The target is UPF0250 protein BPP0168 from Burkholderiales.

Target sequence: MHNIPPEESLIEYPSDFPIKVMGKQHPEFAQTLTEVVLQFDPAFDPASVEMRPSKGGNYMGLTFTVRATSREQLDSLYRALHGHPMVSIVL

Starting nanobody, numbered sequentially along its chain: QVQLQESGGGLVQPGGSLRLSCAASGFTLKNYITYWVRQAPEKGLEWVSTIGSLRGPTYYKDSVKGRFTVSRDNAKNTLYLQMNSLKPEDAAQYYCATTLFPFGVKEQYRGQGTQVTVSS

This is the structural model for those sequences.
Amino acid sequence: MHNIPPEESLIEYPSDFPIKVMGKQHPEFAQTLTEVVLQFDPAFDPASVEMRPSKGGNYMGLTFTVRATSREQLDSLYRALHGHPMVSIVL
Amino acid sequence: QVQLQESGGGLVQPGGSLRLSCAASGFTLKNYITYWVRQAPEKGLEWVSTIGSLRGPTYYKDSVKGRFTVSRDNAKNTLYLQMNSLKPEDAAQYYCATTLFPFGVKEQYRGQGTQVTVSS
Repeated sequence: MHNIPPEESLIEYPSDFPIKVMGKQHPEFAQTLTEVVLQFDPAFDPASVEMRPSKGGNYMGLTFTVRATSREQLDSLYRALHGHPMVSIVL
Repeated sequence: QVQLQESGGGLVQPGGSLRLSCAASGFTLKNYITYWVRQAPEKGLEWVSTIGSLRGPTYYKDSVKGRFTVSRDNAKNTLYLQMNSLKPEDAAQYYCATTLFPFGVKEQYRGQGTQVTVSS
């Protein structure tokens, strides 16, 4: 488990779980990562993506509020986001 | 100017089939995530199906899986929803929608919808 320890989790499933990612500005950043999220949450609404550029404008923050259905699903999504070449930070 | 226009709705008996179309103009459908939602009387909008950009992985609400098929004809810039084995609970106004992210700005588009009626 890379991101969420199983015995210490307070997450109830199913639940709405916010995940924030940061990466360098790129015109396809939001769309590319939204397609990653869809692999793990097929009902995810792309219109719900929150976008916030960094103070200096060089980075973009995205928040995905996903329907988390299990620890395994959530861990797999975290791993896919963390390993993605466009992503610098996952919070 | 981005526009989506749905068609192909109508009256069908339970167990019947309909094919909905969504003609897009002002953008190239295959480059964007596109999806179908529906609204029945006294209910909110309900997600039905999504098709991803380019190679187009498809996703379905559990209750329509195996009965509905979303597809895209890139030459016609048109999205389709093939609906088979229709049930009374499928009766709704159906909309196609897309969300675009131009220059870091989120933009939503949806058509006016097409009515599907299922009666015994």

All structures and outcomes here are computed predictions rather than measurements, and real binding may differ.

What does Q108→Y in the binder's CDR3 do to binding? The predicted effect is strongly negative. Glutamine rests against the target's A47, whereas the tyrosine variant has no reliable bound arrangement. The ring may be too bulky for this spot.

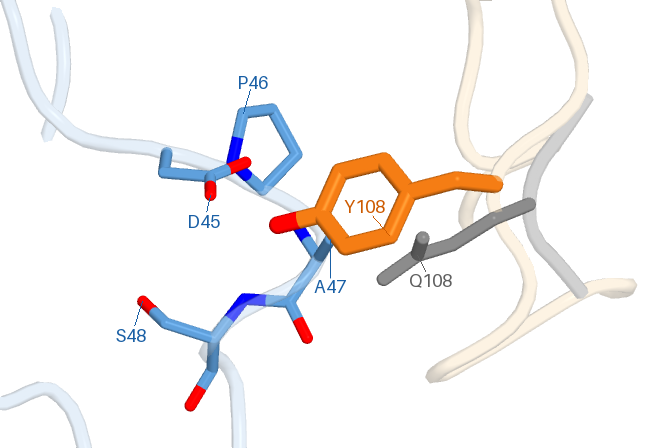
Q108→Y overlaid on the earlier pose near target P46 and A47, with the old side chain gray, the new one orange and target residues blue. Throughout, dashed lines are the polar contacts of just the one model drawn; the text goes by what most predictions agree on, which may be fewer bonds.

If we introduce Y59→H/T99→D, should the binder improve? No, expect a steep decline. Y59 in CDR2 covers target L38, Q39 and P42, and T99 in CDR3 meets target P46 and A47. The variant cannot be placed confidently. These mostly nonpolar patches may disfavor more polar partners, though either swap could be responsible.

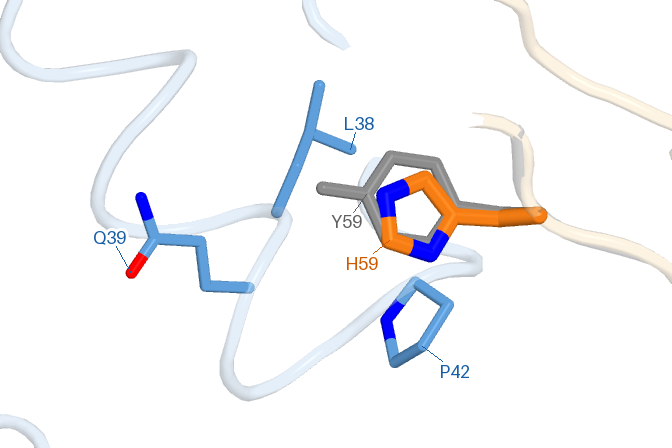
Y59→H on the earlier pose, beside target L38, Q39 and P42.

Does K106→I enhance affinity over the working design? No, predicted affinity is greatly diminished. This CDR3 lysine lies against target A47 and hydrogen-bonds to the backbone of A47 and V49. An isoleucine side chain cannot donate hydrogen bonds, which may explain why no convincing complex emerges.

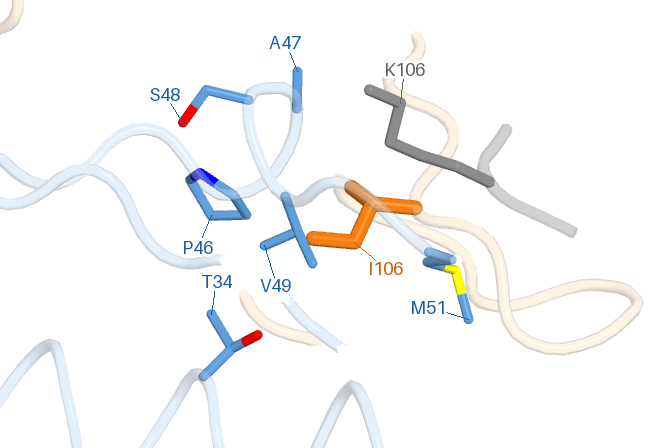
K106→I on the earlier pose, near target A47 and V49.

Could I33→L/G104→R strengthen binding? No, it is predicted to weaken it. In CDR1, leucine keeps isoleucine's contacts with target T34, E35 and L38 and adds P46. In CDR3, glycine only grazes target M51 and M60, while arginine meets Q25, G57 and M60 and hydrogen-bonds to the G57 backbone. These added contacts do not explain the decline.

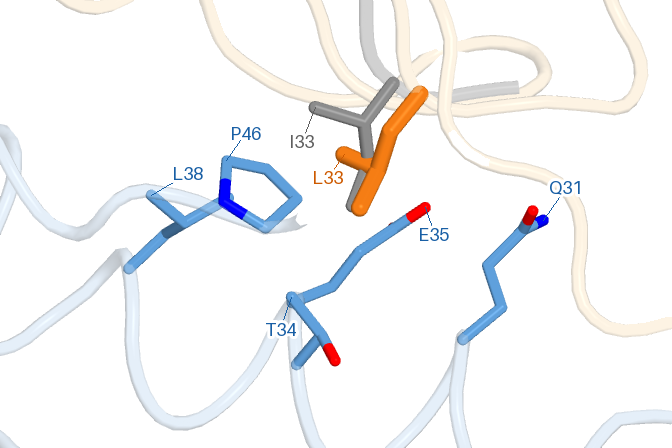
I33→L beside target T34, E35, L38 and P46.

What is the effect of G104→T alone? Strongly negative, in the prediction. Glycine's light touch on target M51 and M60 gives way to an uncertain placement of the whole binder. The loop may need glycine's small size or its unusual backbone freedom.

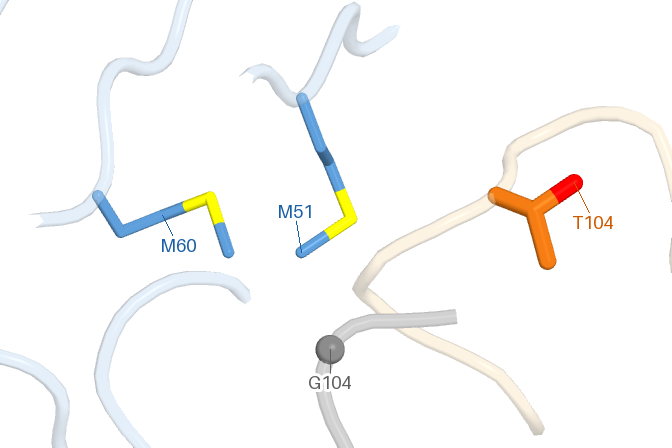
G104→T on the earlier pose, near target M51 and M60.

Should we expect improvement from Y59→F/T99→G? No, expect a large decline, with no dependable docking. Phenylalanine keeps the ring that faces target L38, Q39 and P42 but drops the hydroxyl, and glycine removes the side chain against target P46 and A47. Either loss could matter.

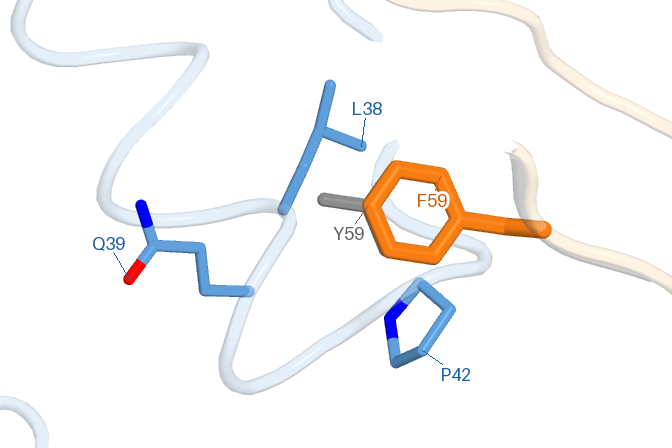
Y59→F on the earlier pose, beside target L38, Q39 and P42.

Does the I33→R/Q108→L variant show higher affinity? No, its modelled affinity is much lower, and its position is unresolved. Arginine puts a long, charged chain where isoleucine fits against target T34, E35 and L38. That may crowd the helix, but leucine replacing glutamine beside target A47 could also contribute.

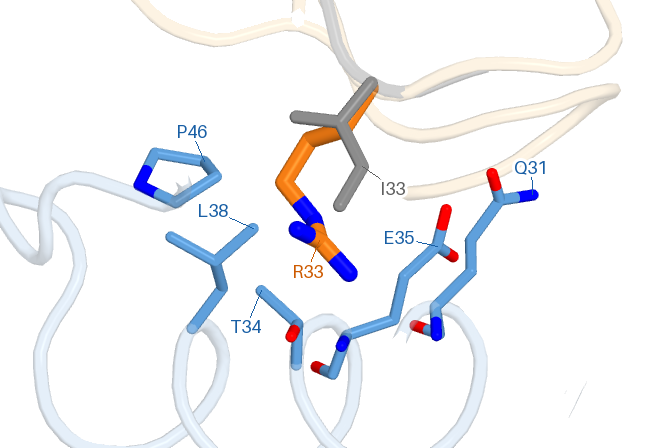
I33→R on the earlier pose, near target T34, E35 and L38.

Could Y59→L boost binding? No, predicted binding falls sharply. Tyrosine spans target L38, Q39 and P42, while the leucine variant finds no settled fit. Being hydrophobic seems insufficient here, and the broad ring, its hydroxyl or both may be needed.

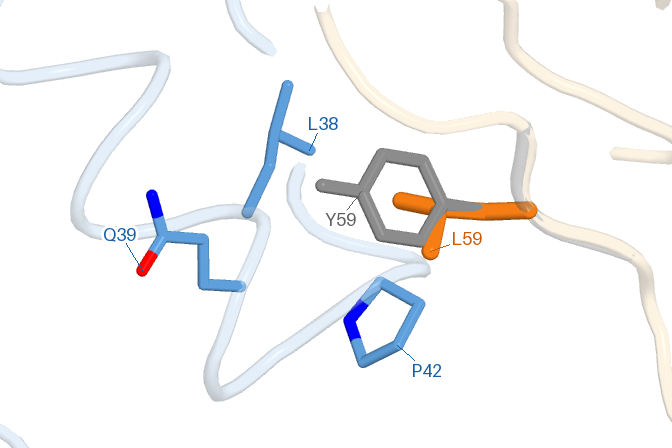
Y59→L on the earlier pose, beside target L38, Q39 and P42.

How does Y35→A/T99→S affect binding? The computed effect is strongly negative. Y35 in CDR1 and T99 both lean on target P46, with T99 also reaching A47. Shrinking both probably strips packing from around the proline, and no trustworthy complex results.

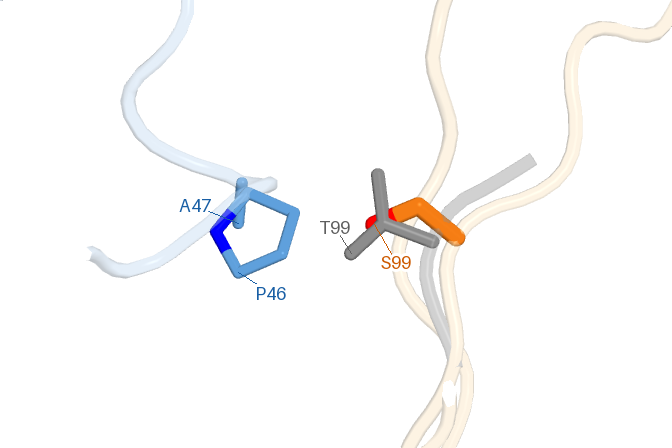
T99→S on the earlier pose, near target P46 and A47.

If we make G52→H/G104→L, should the binder improve? No, expect a severe decline. G52 in CDR2 just brushes target E35, as G104 does target M51 and M60, and the variant lacks a clear binding mode. Since a lone swap at 104 already hurts, this says little about position 52.

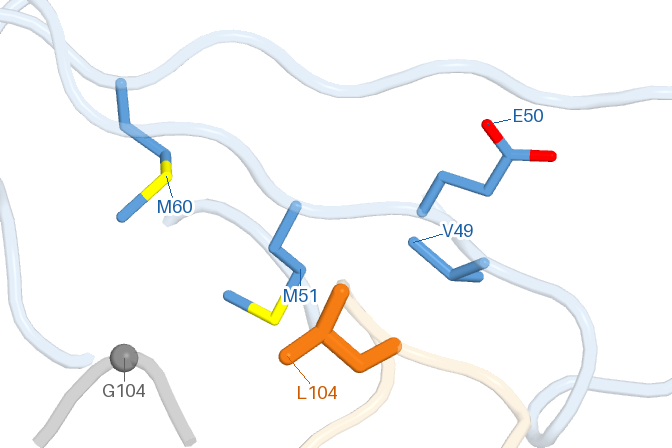
G104→L on the earlier pose, near target M51 and M60.

Does T50→I in CDR2 enhance affinity? No, predicted affinity is far lower. Threonine only skims target L38 and P42, so its contacts do not explain why the isoleucine variant cannot be docked reliably. The working design is still the starting sequence.

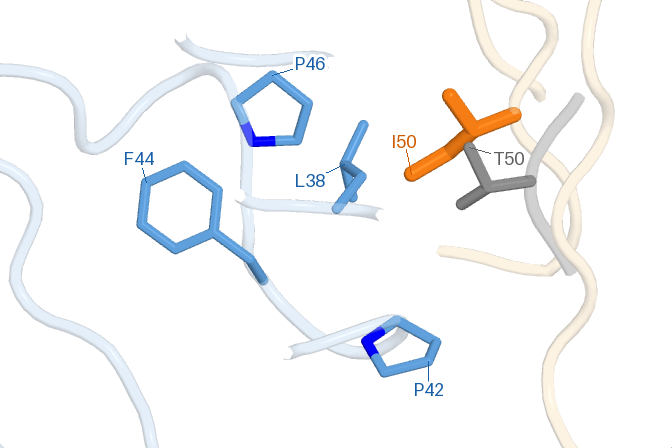
T50→I near target L38, P42, F44 and P46.

Could G52→L alone strengthen binding? Yes, a large gain is predicted. Where glycine hardly reaches target E35, leucine nestles against both E35 and L38. It probably fills open space beside the helix, meeting the target's leucine and the carbon stretch of its glutamate. This variant becomes the working design.

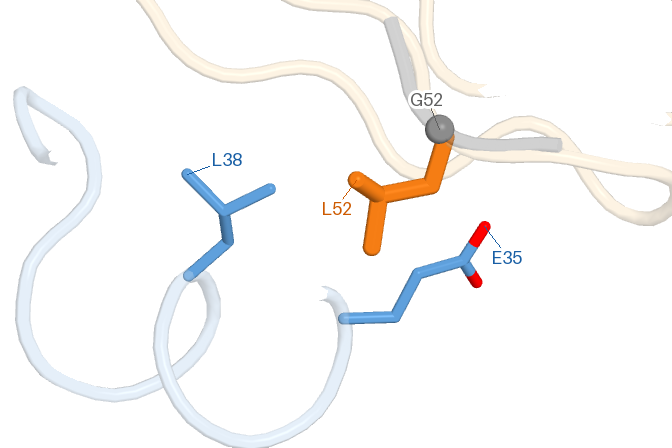
G52→L beside target E35 and L38.

What does T99→V/V105→S in CDR3 do to binding? The predicted effect is positive. In the working design, T99 contacts target P46 and A47 and hydrogen-bonds to the A47 backbone. Valine keeps the packing without that bond, and its similar shape and nonpolar surface may suit the patch. Binder position 105 only brushes target M51 before and after. Neither swap can be credited alone, and both carry forward.

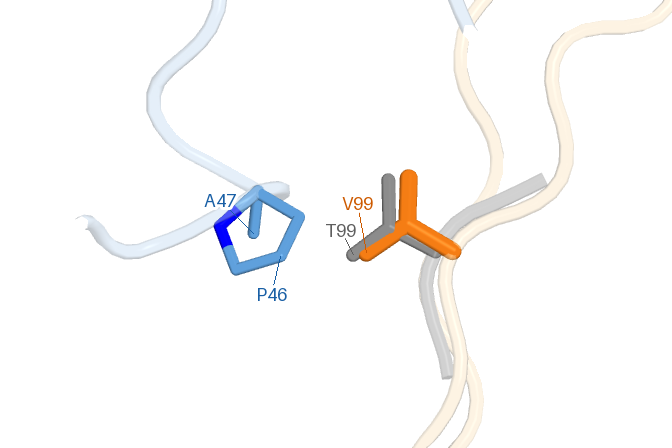
T99→V beside target P46 and A47.

Should L52→H/G104→Y improve the binder? No, expect a steep decline and no well-defined complex. A more polar ring replaces the leucine against target E35 and L38, while a bulky one replaces the glycine near target M51 and M60. Either could spoil the fit.

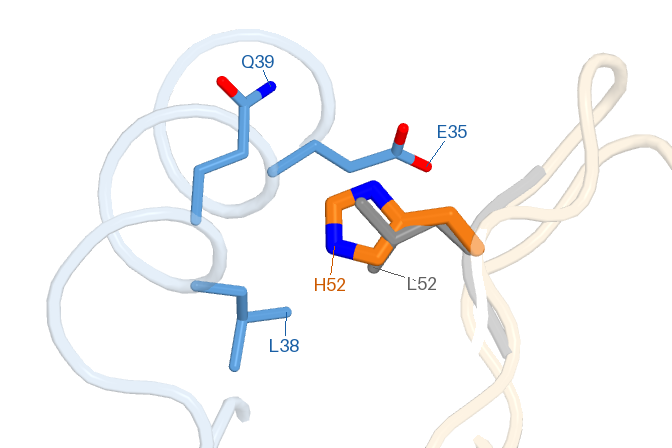
L52→H on the earlier pose, near target E35, L38 and Q39.

Does L54→K raise affinity over the working design? No, predicted affinity is comparable. Neither residue makes lasting contact with the target from this CDR2 position, which probably explains the tolerance. The swap is not kept.

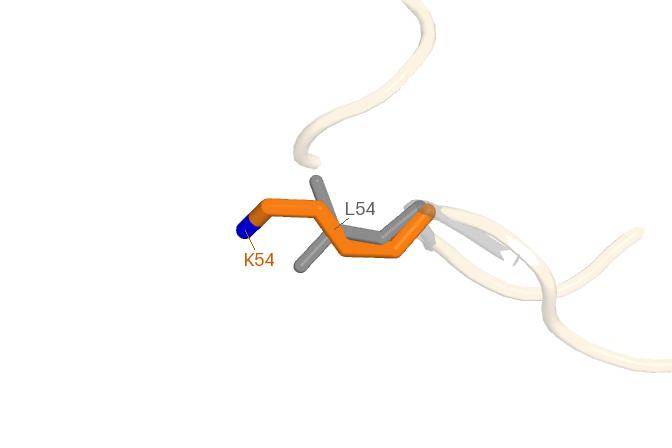
L54→K, with no target residue close enough to draw.

Could Y59→R/G104→L boost binding? No, it is expected to reduce it greatly. Arginine retains target P42 but loses tyrosine's contacts with L38 and Q39. Leucine at 104 meets target P53, where glycine grazed M51 and M60. Reduced helix coverage and an altered CDR3 loop are both plausible causes.

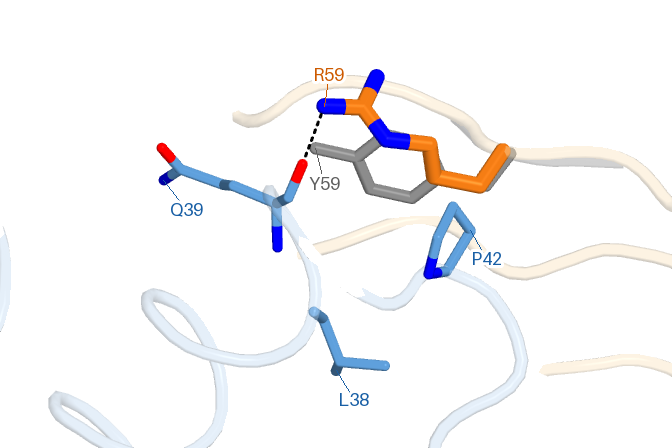
Y59→R near target L38, Q39 and P42.

What is the effect of F101→N/G104→I? Strongly negative, by prediction, with the binder's placement left uncertain. F101 in CDR3 lies across target A30, Q31, V49 and M51, a largely hydrophobic patch that small, polar asparagine would probably fill poorly. The simultaneous loss of G104 prevents assigning blame.

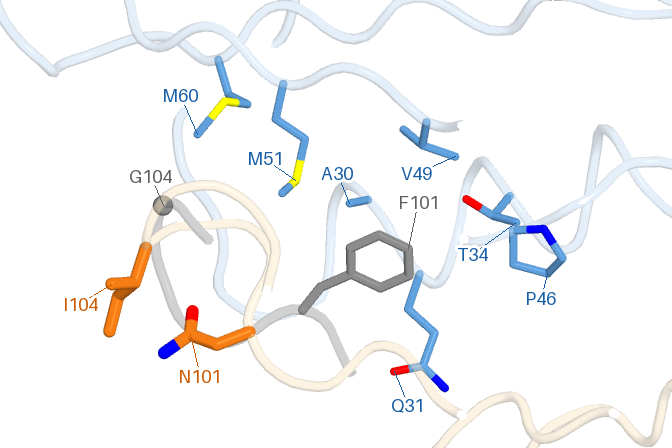
F101→N/G104→I near target A30, Q31, V49, M51 and M60.

If we introduce T50→S/V99→W, should we expect improvement? No, expect a large decline, without a credible bound structure. Tryptophan may overfill valine's place against target P46 and A47. Yet T50, despite scarcely reaching target P42, has already proved sensitive to change, so serine may contribute.

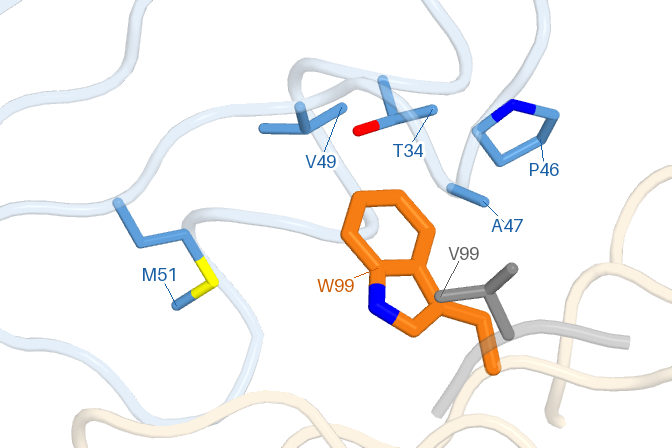
V99→W near target P46, A47 and V49.

Does Y32→N/Q108→A enhance affinity? No, modelled affinity is about the same. Position 32 in CDR1 only skims target Q31 either way, and alanine gives up most of glutamine's contact with target A47. Elsewhere, binder K106 gains packing against target V49, while binder Y59 loses target L38. These shifts may offset one another, and the swaps are not kept.

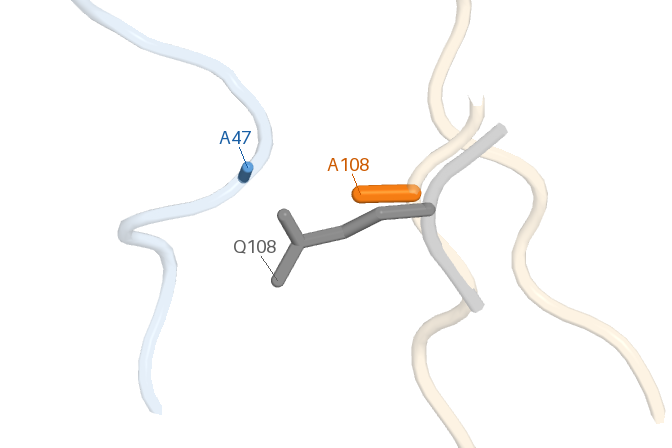
Q108→A beside target A47.

The best design overall carries G52→L/T99→V/V105→S. It is predicted to bind far better than the start, with a confidently modelled interface.

Final sequence: QVQLQESGGGLVQPGGSLRLSCAASGFTLKNYITYWVRQAPEKGLEWVSTILSLRGPTYYKDSVKGRFTVSRDNAKNTLYLQMNSLKPEDAAQYYCATVLFPFGSKEQYRGQGTQVTVSS

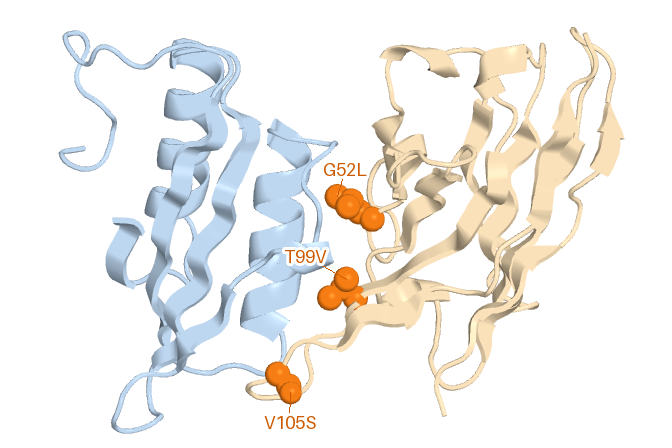
The final complex, with the target pale blue, the binder pale orange and side chains changed from the start as orange spheres.

The predictions favor a binder that covers the target's T34 to Q39 helical face with aliphatic side chains, I33 and L52, and a tyrosine at 59. Leucine at 52 is the one gain traced to a single swap. Around target P46 and A47, they favor keeping the binder's Y35 ring and a compact, branched residue at 99, with valine's advantage seen only alongside S105. Binder K106 supplies hydrogen bonds to the target backbone, and F101 lays an aromatic ring against target V49 and M51. Other binder contacts persist but are untested: N31 and S53 hydrogen-bond to target Q31 and E35 respectively, and framework W47 rests on target P42 and A43.

The predictions argue for leaving the binder's G104 and T50 alone, since every variant that changes either fares worse despite their faint contacts. They also disfavor replacing Y59, putting isoleucine at 106 or placing a bulky tyrosine at 108.